Q: The target is a bacterial guanylate cyclase domain-containing protein, possibly just one domain of it: MHDNDHPKRKLTTILAADVVGYSRLMVEDEDGTHKTLKRCRDLFSRHIDQHEGRIFNMAGDSVLAEFSSTVEAVRYAIEIQEGLLALNEDPNLQPKMMFRIGINVGDVLVDGDDLFGDGVNIAARMESIAEAGGICISGSVYELVYNKLSFAFVDLGR

The starting design is an 82-residue minibinder: QRAYLILPGFDPETGRIRDKARMVRIFKIAFADLGLDPGLVDELMAGVYTPKEVRELVREIDREFGVSPREMLRALMAAYAR

In silico complex, binder last:
Amino acid sequence: MHDNDHPKRKLTTILAADVVGYSRLMVEDEDGTHKTLKRCRDLFSRHIDQHEGRIFNMAGDSVLAEFSSTVEAVRYAIEIQEGLLALNEDPNLQPKMMFRIGINVGDVLVDGDDLFGDGVNIAARMESIAEAGGICISGSVYELVYNKLSFAFVDLGR
Amino acid sequence: QRAYLILPGFDPETGRIRDKARMVRIFKIAFADLGLDPGLVDELMAGVYTPKEVRELVREIDREFGVSPREMLRALMAAYAR
């Protein structure tokens, strides 16, 4: 596992997503929530390879993924949110489910297929401040994509 | 860390609003939720097509109605969820 006193590190783009109000949804309709979550998980999984990404953790209502291209991570997040809205239009799929998405680019520590460290923690923080159905990106991501993607980016400050 | 919200609804190829009628409807829902008159939206959004023009519109709404850009964007994102 360990190479001399220096764990493996790399620079990568991290996406973190989770379901808004998951515990409440499970209490209200466990079977429906499980069914809807499965459909949402399929969406995350089906689209990621075409954006050169890899899901490295999918537990409970949470998704963690990495991307070799920061631009593609943002495109993926936008496609996912649009796909989730389309799923929520199905009247037979209840309860409806909204995700928050956060994206950061930074150093991570590598442990097999798992990634951890500040790069991951910052992505989770971006996710925690995102609105339901929204995407929040760190300043590091913004600086890499603002000239390449034609979207409205709104500065939230700290 | 600085943080940025992404407002959806723009065509990545053209850089323009993908569906103007839908964006107008979303602003009307947001206006109603904020206690503003949705009937104002048609005129306010005349000539608004690009991300820069949307940002300028949000600033104008702040000046005219006292709704901060963050409040407006929260309402717009909530409207997109419907």

How does it sit on the target?

A: The structures and effects discussed here are computed by a structural model, so they are plausible but unverified. The binder's first strand forms backbone hydrogen bonds with two target strands, at Ile135 and Ile137 on one side and Val154 and Leu156 on the other. Its third helix meets the target's Ser150 to Ala152 loop, and its fourth lies against target Glu131, Val154 and Leu156. This design is the baseline until a mutant outranks it.

Q: Is p.Arg70Tyr in the binder likely to hurt the interaction?

A: Yes, it is predicted to hurt. Arg70, in the fourth helix, rests against target Leu156. A rigid ring may fit there less well than a flexible chain, but the mutant has no reliable placement on the target to confirm that.

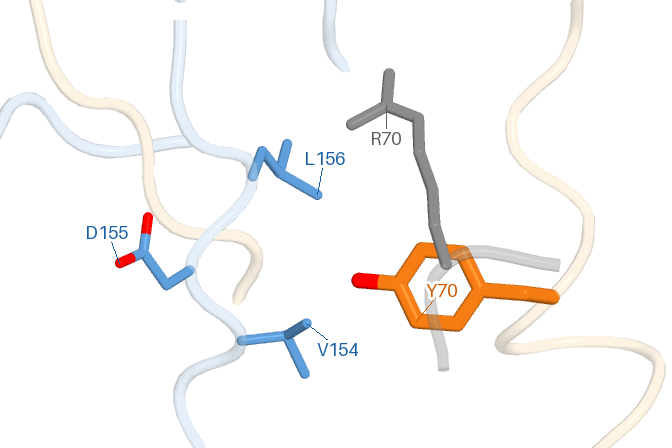
The p.Arg70Tyr site, with the old side chain gray, the new one orange, and target Val154, Asp155 and Leu156 blue. The close-ups each come from a single predicted structure, whose polar contacts are dashed; only those that persist from model to model count as bonds in the text.

Q: Would the binder bind better or worse after p.Ile6Ala with p.Ala81Leu?

A: Worse, by prediction. Binder Ile6 sits among target Ile135, Ile137, Phe151 and Phe153, while Ala81, in the fourth helix, grazes target Met98. Alanine at position 6 could leave that hydrophobic patch underfilled, but the mutant's pose is uncertain and either change could be responsible.

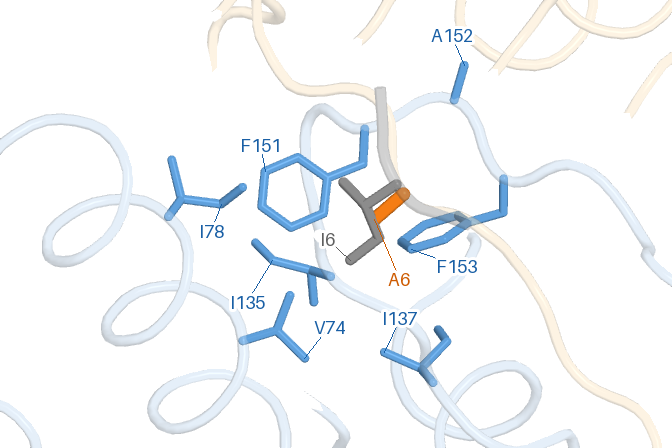
The p.Ile6Ala site with target Ile135, Ile137, Phe151 and Phe153.

Q: Is p.Pro51Ala something I'd regret ordering, binding-wise?

A: No, predicted binding improves greatly, and this becomes the baseline. Pro51, in the third helix, touches target Ser150, Phe151 and Ala152. Alanine keeps only Phe151, but binder Pro12 gains a backbone hydrogen bond with target Ser150, and binder Arg55 reaches target Ala152. Removing the ring may let the binder settle better around this loop.

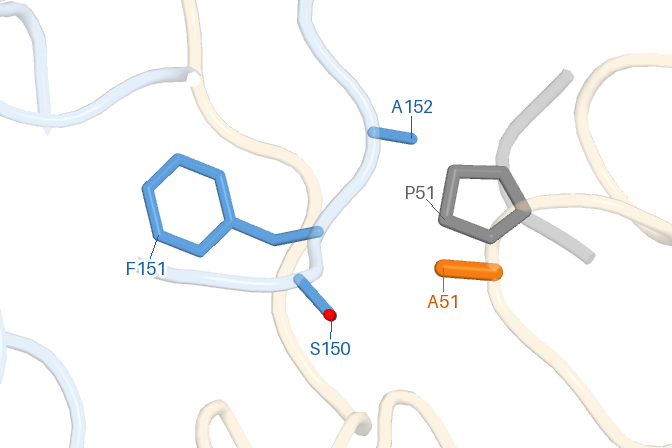
The p.Pro51Ala site with target Ser150, Phe151 and Ala152.

Q: Is p.Leu5Ala likely to weaken binding?

A: No, it should actually help a great deal, so it joins Ala51 in the baseline. This strand position stops touching target Glu131 but keeps its backbone bond to Val154 and its packing against Leu156. Binder Arg70 gains a hydrogen bond to the Leu156 backbone. A small side chain probably lets the strand and fourth helix seat more comfortably.

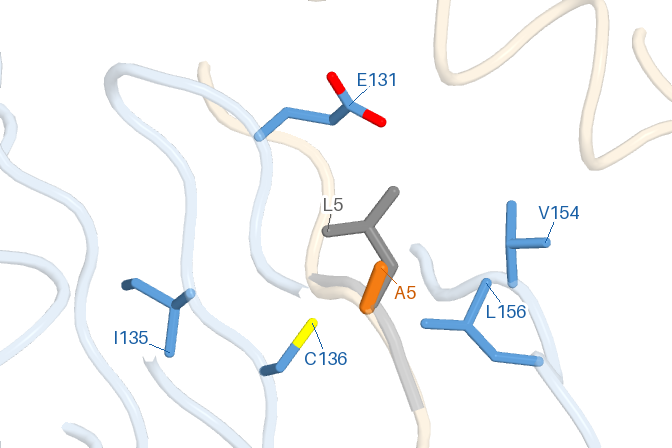
The p.Leu5Ala site with target Glu131, Val154 and Leu156.

Q: Better or worse after p.Arg18Lys with p.Arg55Glu?

A: Neither, predicted binding is similar, and the baseline stays. Lysine preserves the binder loop's positive charge and its salt bridge to target Glu82. In the third helix, Glu55 still touches target Ala152, while its hydrogen bond moves from the backbone of target Phe151 to that of Phe153.

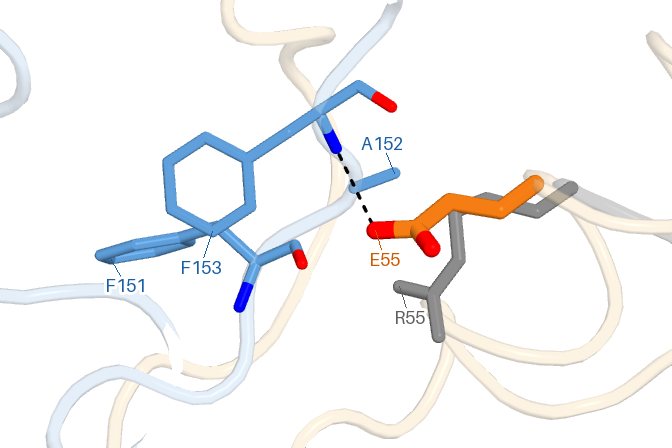
The p.Arg55Glu site with target Phe151, Ala152 and Phe153.

Q: Would I regret ordering p.Gln1Glu with p.Met77Ala?

A: Probably; predicted binding gets far worse. The binder's first residue touches target Ile122 either way. Met77, in the fourth helix, covers target Glu131 and Gly133, whereas alanine reaches only Glu131. That lost coverage is a plausible cause, though this pair alone cannot separate the changes.

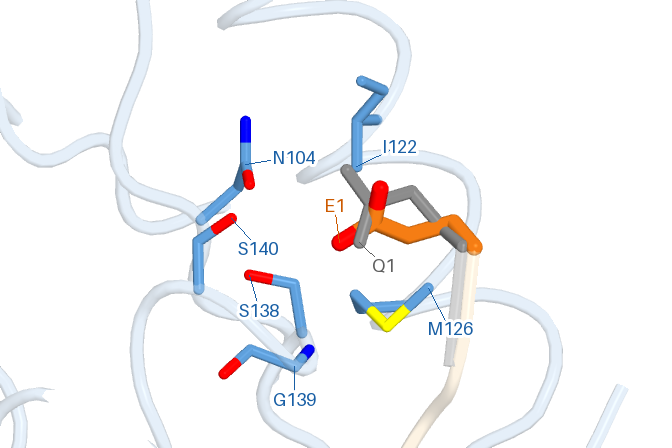
The p.Gln1Glu site with target Ile122, Met126 and Ser138.

Q: Are p.Ala3Val and p.Ala5Arg together likely to hurt?

A: Yes, the predicted loss is large. On the binder strand, Val3 adds contacts with target Ile129 and Cys136, and Arg5 forms a salt bridge with target Glu131. However, binder Gln1 and Arg2 lose their packing on target Ile122 and Gly157, respectively. Extra bulk at either position may disturb the strand more than the new contacts repay.

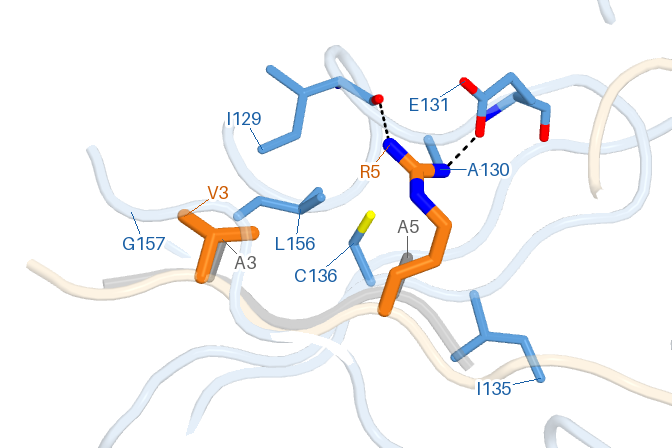
The p.Ala3Val and p.Ala5Arg sites with target Ile129, Glu131, Cys136 and Leu156.

Q: Would binding be better or worse after p.Ala3Pro?

A: Worse, according to the prediction. Binder Ala3 makes backbone hydrogen bonds with target Leu156 and Gly157. Proline adds packing against target Ile129 but loses the Gly157 bond. With no amide hydrogen and a constrained backbone, it is probably a poor fit for this strand pairing.

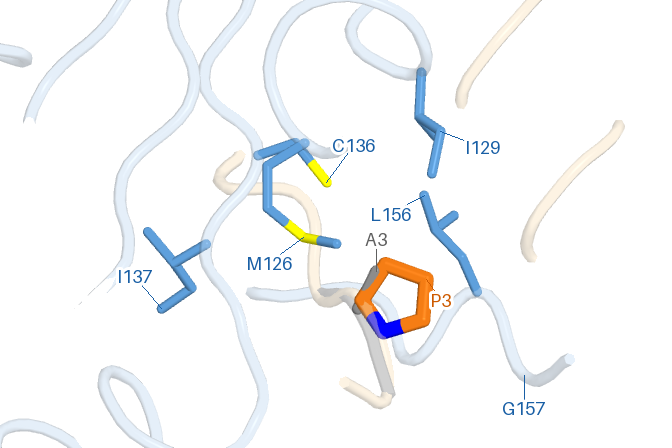
The p.Ala3Pro site with target Met126, Ile129, Leu156 and Gly157.

Q: Is p.Gly15Leu with p.Arg22Gln an order I'd regret?

A: Probably; binding is expected to be much weaker. Loop residue Gly15 only brushes target Ser150, while leucine lies against Leu149 and Ser150. In the first helix, Gln22 gives up arginine's faint contact with target Leu85 and Glu89. The loop may need glycine's flexibility, but neither change is tested alone.

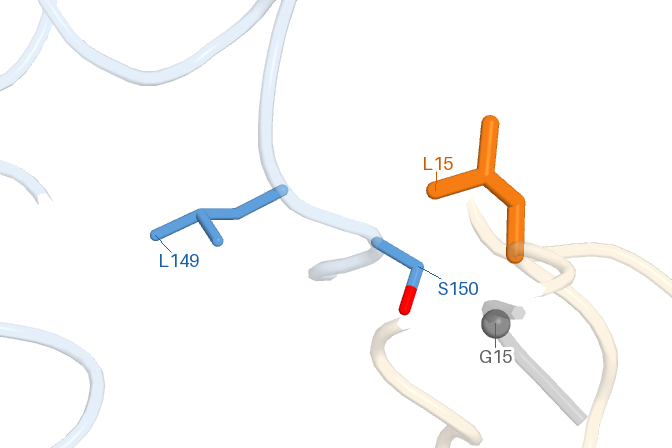
The p.Gly15Leu site with target Leu149 and Ser150.

Q: Is p.Arg55Glu alone likely to hurt the interaction?

A: No, it is predicted to stay about the same, so the baseline keeps Arg55. Glutamate again touches target Ala152 and trades a hydrogen bond to the Phe151 backbone for one to Phe153. Neither side chain forms a salt bridge with the target, which may explain why reversing the charge matters little.

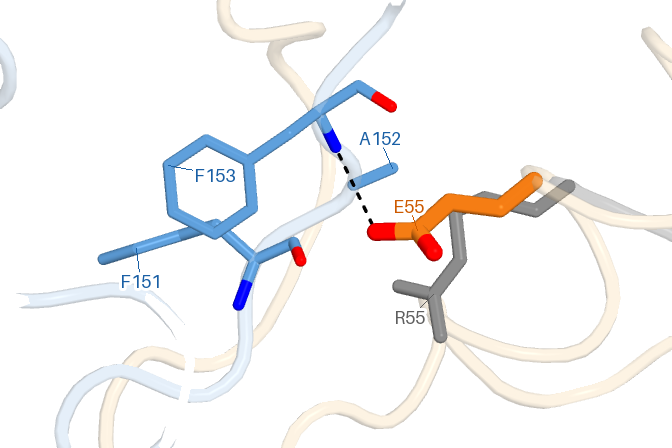
The p.Arg55Glu site beside target Phe151, Ala152 and Phe153.

Q: Better or worse with p.Gln1Glu alone?

A: Neither, it should be similar, and the baseline holds. Glutamate keeps target Ile122 and adds contacts with Met126 and Ser138 and a hydrogen bond to Ser140, without evident benefit. This points to p.Met77Ala as the likely cause of the loss when the two are paired.

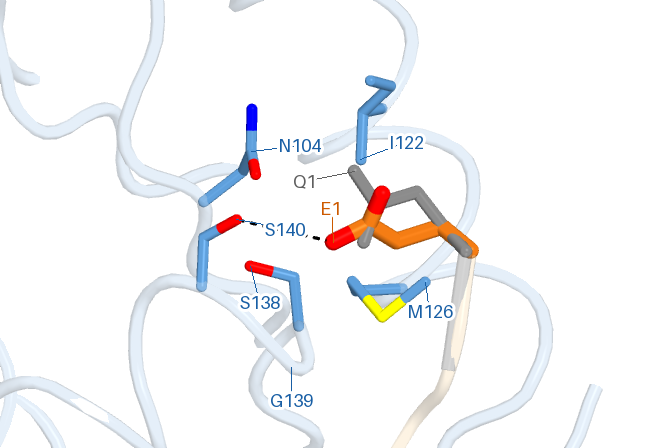
The p.Gln1Glu site with target Ile122, Met126, Ser138 and Ser140.

Q: Would I regret p.Glu13Lys with p.Gly39Asp?

A: Probably; modelled binding gets worse. Binder loop residue Glu13 forms a salt bridge with target Arg75, whereas lysine shares arginine's charge and merely skims target Ser150. Position 39, in the second helix, has no lasting target contact either way. The broken bridge is the likelier cause, though Asp39 could affect the binder's fold.

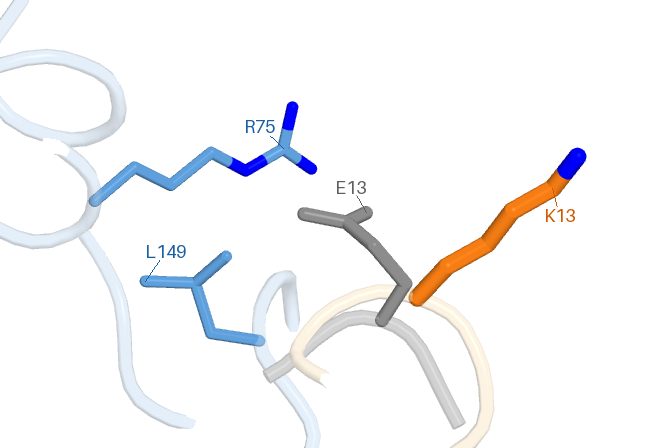
The p.Glu13Lys site with target Arg75 and Leu149.

Q: Is p.Ala81Leu by itself likely to do harm?

A: Yes, it is predicted to weaken binding. Alanine hardly reaches target Met98, while leucine presses against Met98 and Ala132. Elsewhere, binder Arg18 and Pro12 lose packing on target Glu82 and Ile78, respectively. The larger side chain may shift the binder, but the contacts give no clear explanation.

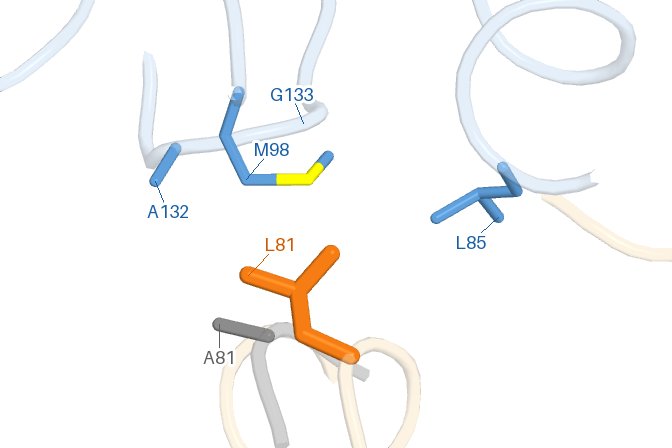
The p.Ala81Leu site with target Leu85, Met98 and Ala132.

Q: Would the binder do better or worse after p.Met77Arg?

A: Far worse, by prediction. Arginine gains a salt bridge with target Glu131 and touches Val154, but leaves Gly133, just as alanine does. This suggests that methionine's uncharged packing across the target loop is worth more here than a charge pair.

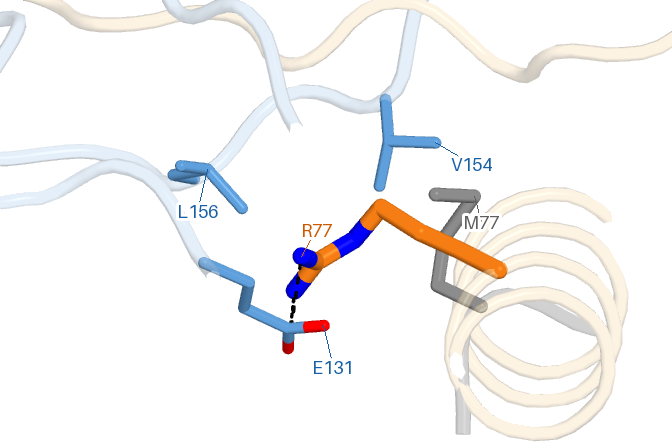
The p.Met77Arg site, with the old binder laid onto the new pose, beside target Glu131, Val154 and Leu156.

Q: Is p.Ala5Ile something I'd regret ordering?

A: Probably; computed binding falls sharply. Isoleucine keeps alanine's backbone bond to target Val154 and its packing against Leu156, so the contacts don't explain the drop. Taken with leucine's poorer showing, it suggests there is little room at this position.

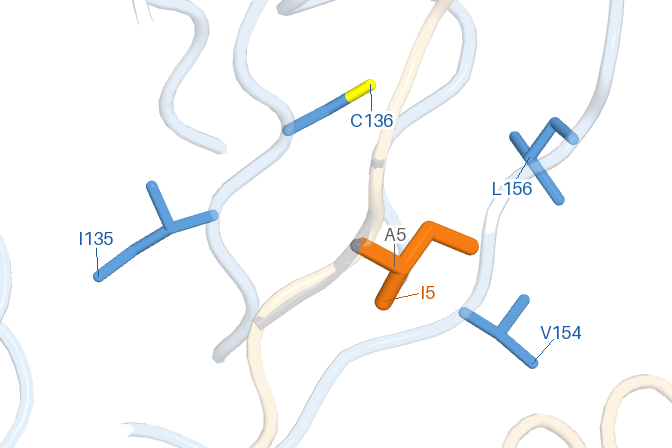
The p.Ala5Ile site with target Cys136, Val154 and Leu156.

Q: Is p.Gln1Val likely to hurt?

A: No, the modelled interaction is about the same, and the baseline is unchanged. Valine touches target Ile122 as glutamine does, and binder Arg22 picks up a salt bridge with target Glu89. This end of the chain seems to accept polar, acidic and hydrophobic side chains alike.

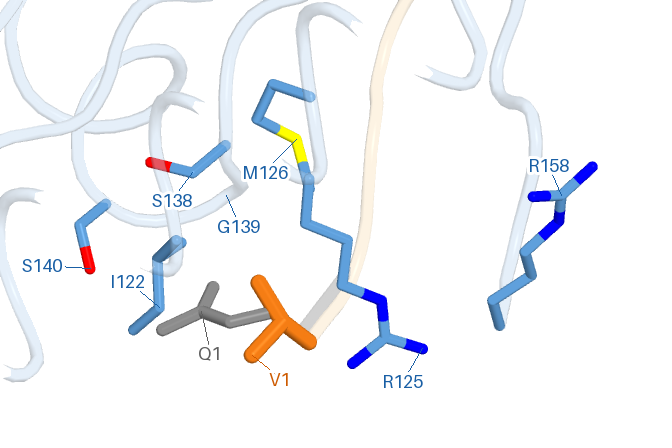
The p.Gln1Val site with target Ile122, Arg125 and Met126.

Q: Better or worse after p.Ala5Leu with p.Met77Ala?

A: Much worse, the prediction says. Binder Leu5 keeps the contacts with target Val154 and Leu156, while binder Ala77 loses target Gly133 and scarcely reaches Glu131. Given the earlier mutants, both probably contribute, one crowding the strand and the other removing helix packing.

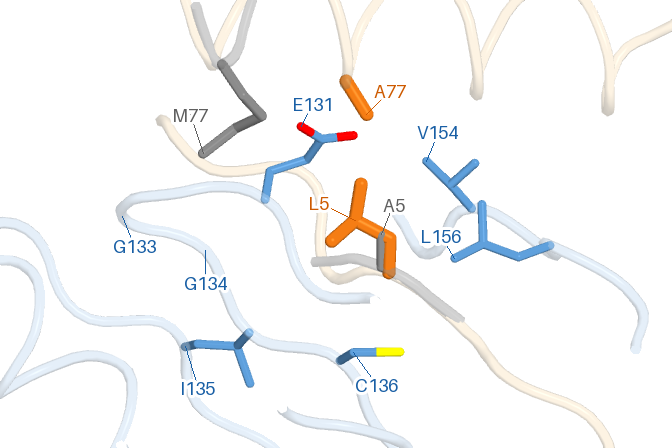
The p.Ala5Leu and p.Met77Ala sites with target Glu131, Gly133, Val154 and Leu156.

Q: Would I regret ordering p.Arg55Glu with p.Leu73Val?

A: No, predicted binding improves, and both changes enter the baseline. In the fourth helix, Leu73 touches target Val154, while valine meets both Val154 and Leu156. Binder Glu55 packs against target Ala152 and Phe153 and bonds to the Phe153 backbone. Since p.Arg55Glu alone is neutral, the gain probably comes from the shorter valine fitting closer, though it may depend on having both.

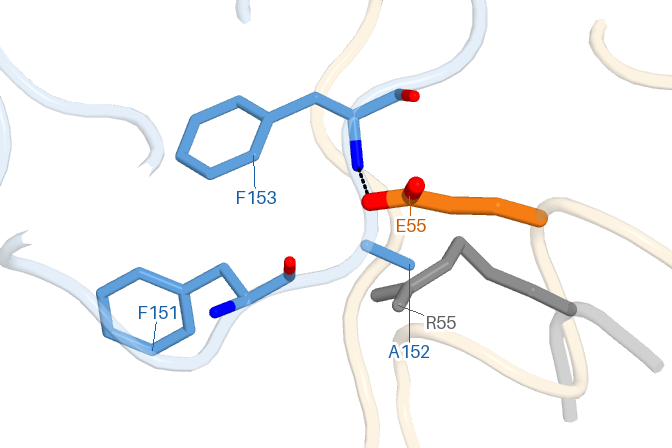
The p.Arg55Glu site against target Phe151, Ala152 and Phe153.

Q: Which design ranks best overall?

A: The one carrying p.Leu5Ala, p.Pro51Ala, p.Arg55Glu and p.Leu73Val. Its interface is modelled with confidence, and it is predicted to bind far better than the start. Its sequence is: QRAYAILPGFDPETGRIRDKARMVRIFKIAFADLGLDPGLVDELMAGVYTAKEVEELVREIDREFGVSPREMVRALMAAYAR

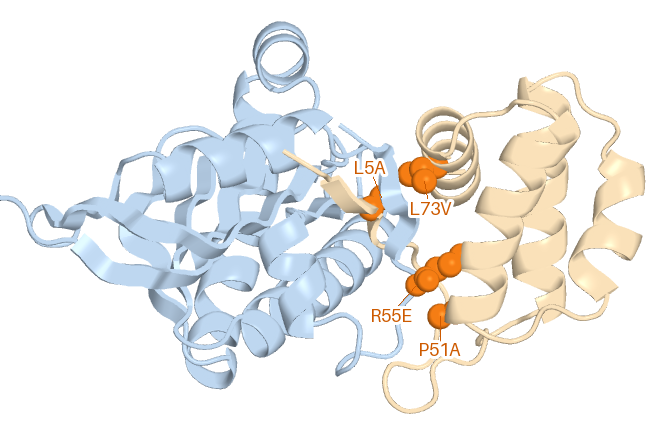
The whole final complex, with the target pale blue, the binder pale orange and the side chains that differ from the start as orange spheres.

Q: What does this target want from a binder?

A: The predictions favor a binder strand that pairs with both target strands, with small alanines at positions 3 and 5. Binder Tyr4 and Ile6 supply aromatic and hydrophobic packing around target Ile137 and Phe153, though neither is tested alone. In the binder's helices, the predictions favor alanine over proline at 51, valine at 73 alongside Glu55, and methionine at 77 against the target's Glu131 loop.

At the edges, the favored designs keep an acidic residue at 13 near target Arg75 and a basic one at 18 facing target Glu82, while binder positions 1 and 55 look tolerant. The predictions argue against bulk at 5 or 81, proline at 3, tyrosine at 70, and alanine or arginine at 77, and, less certainly, against replacing Gly15 or Arg22. Added contacts often bring no predicted gain here, whereas each improvement involves a smaller side chain that keeps its hold on the target.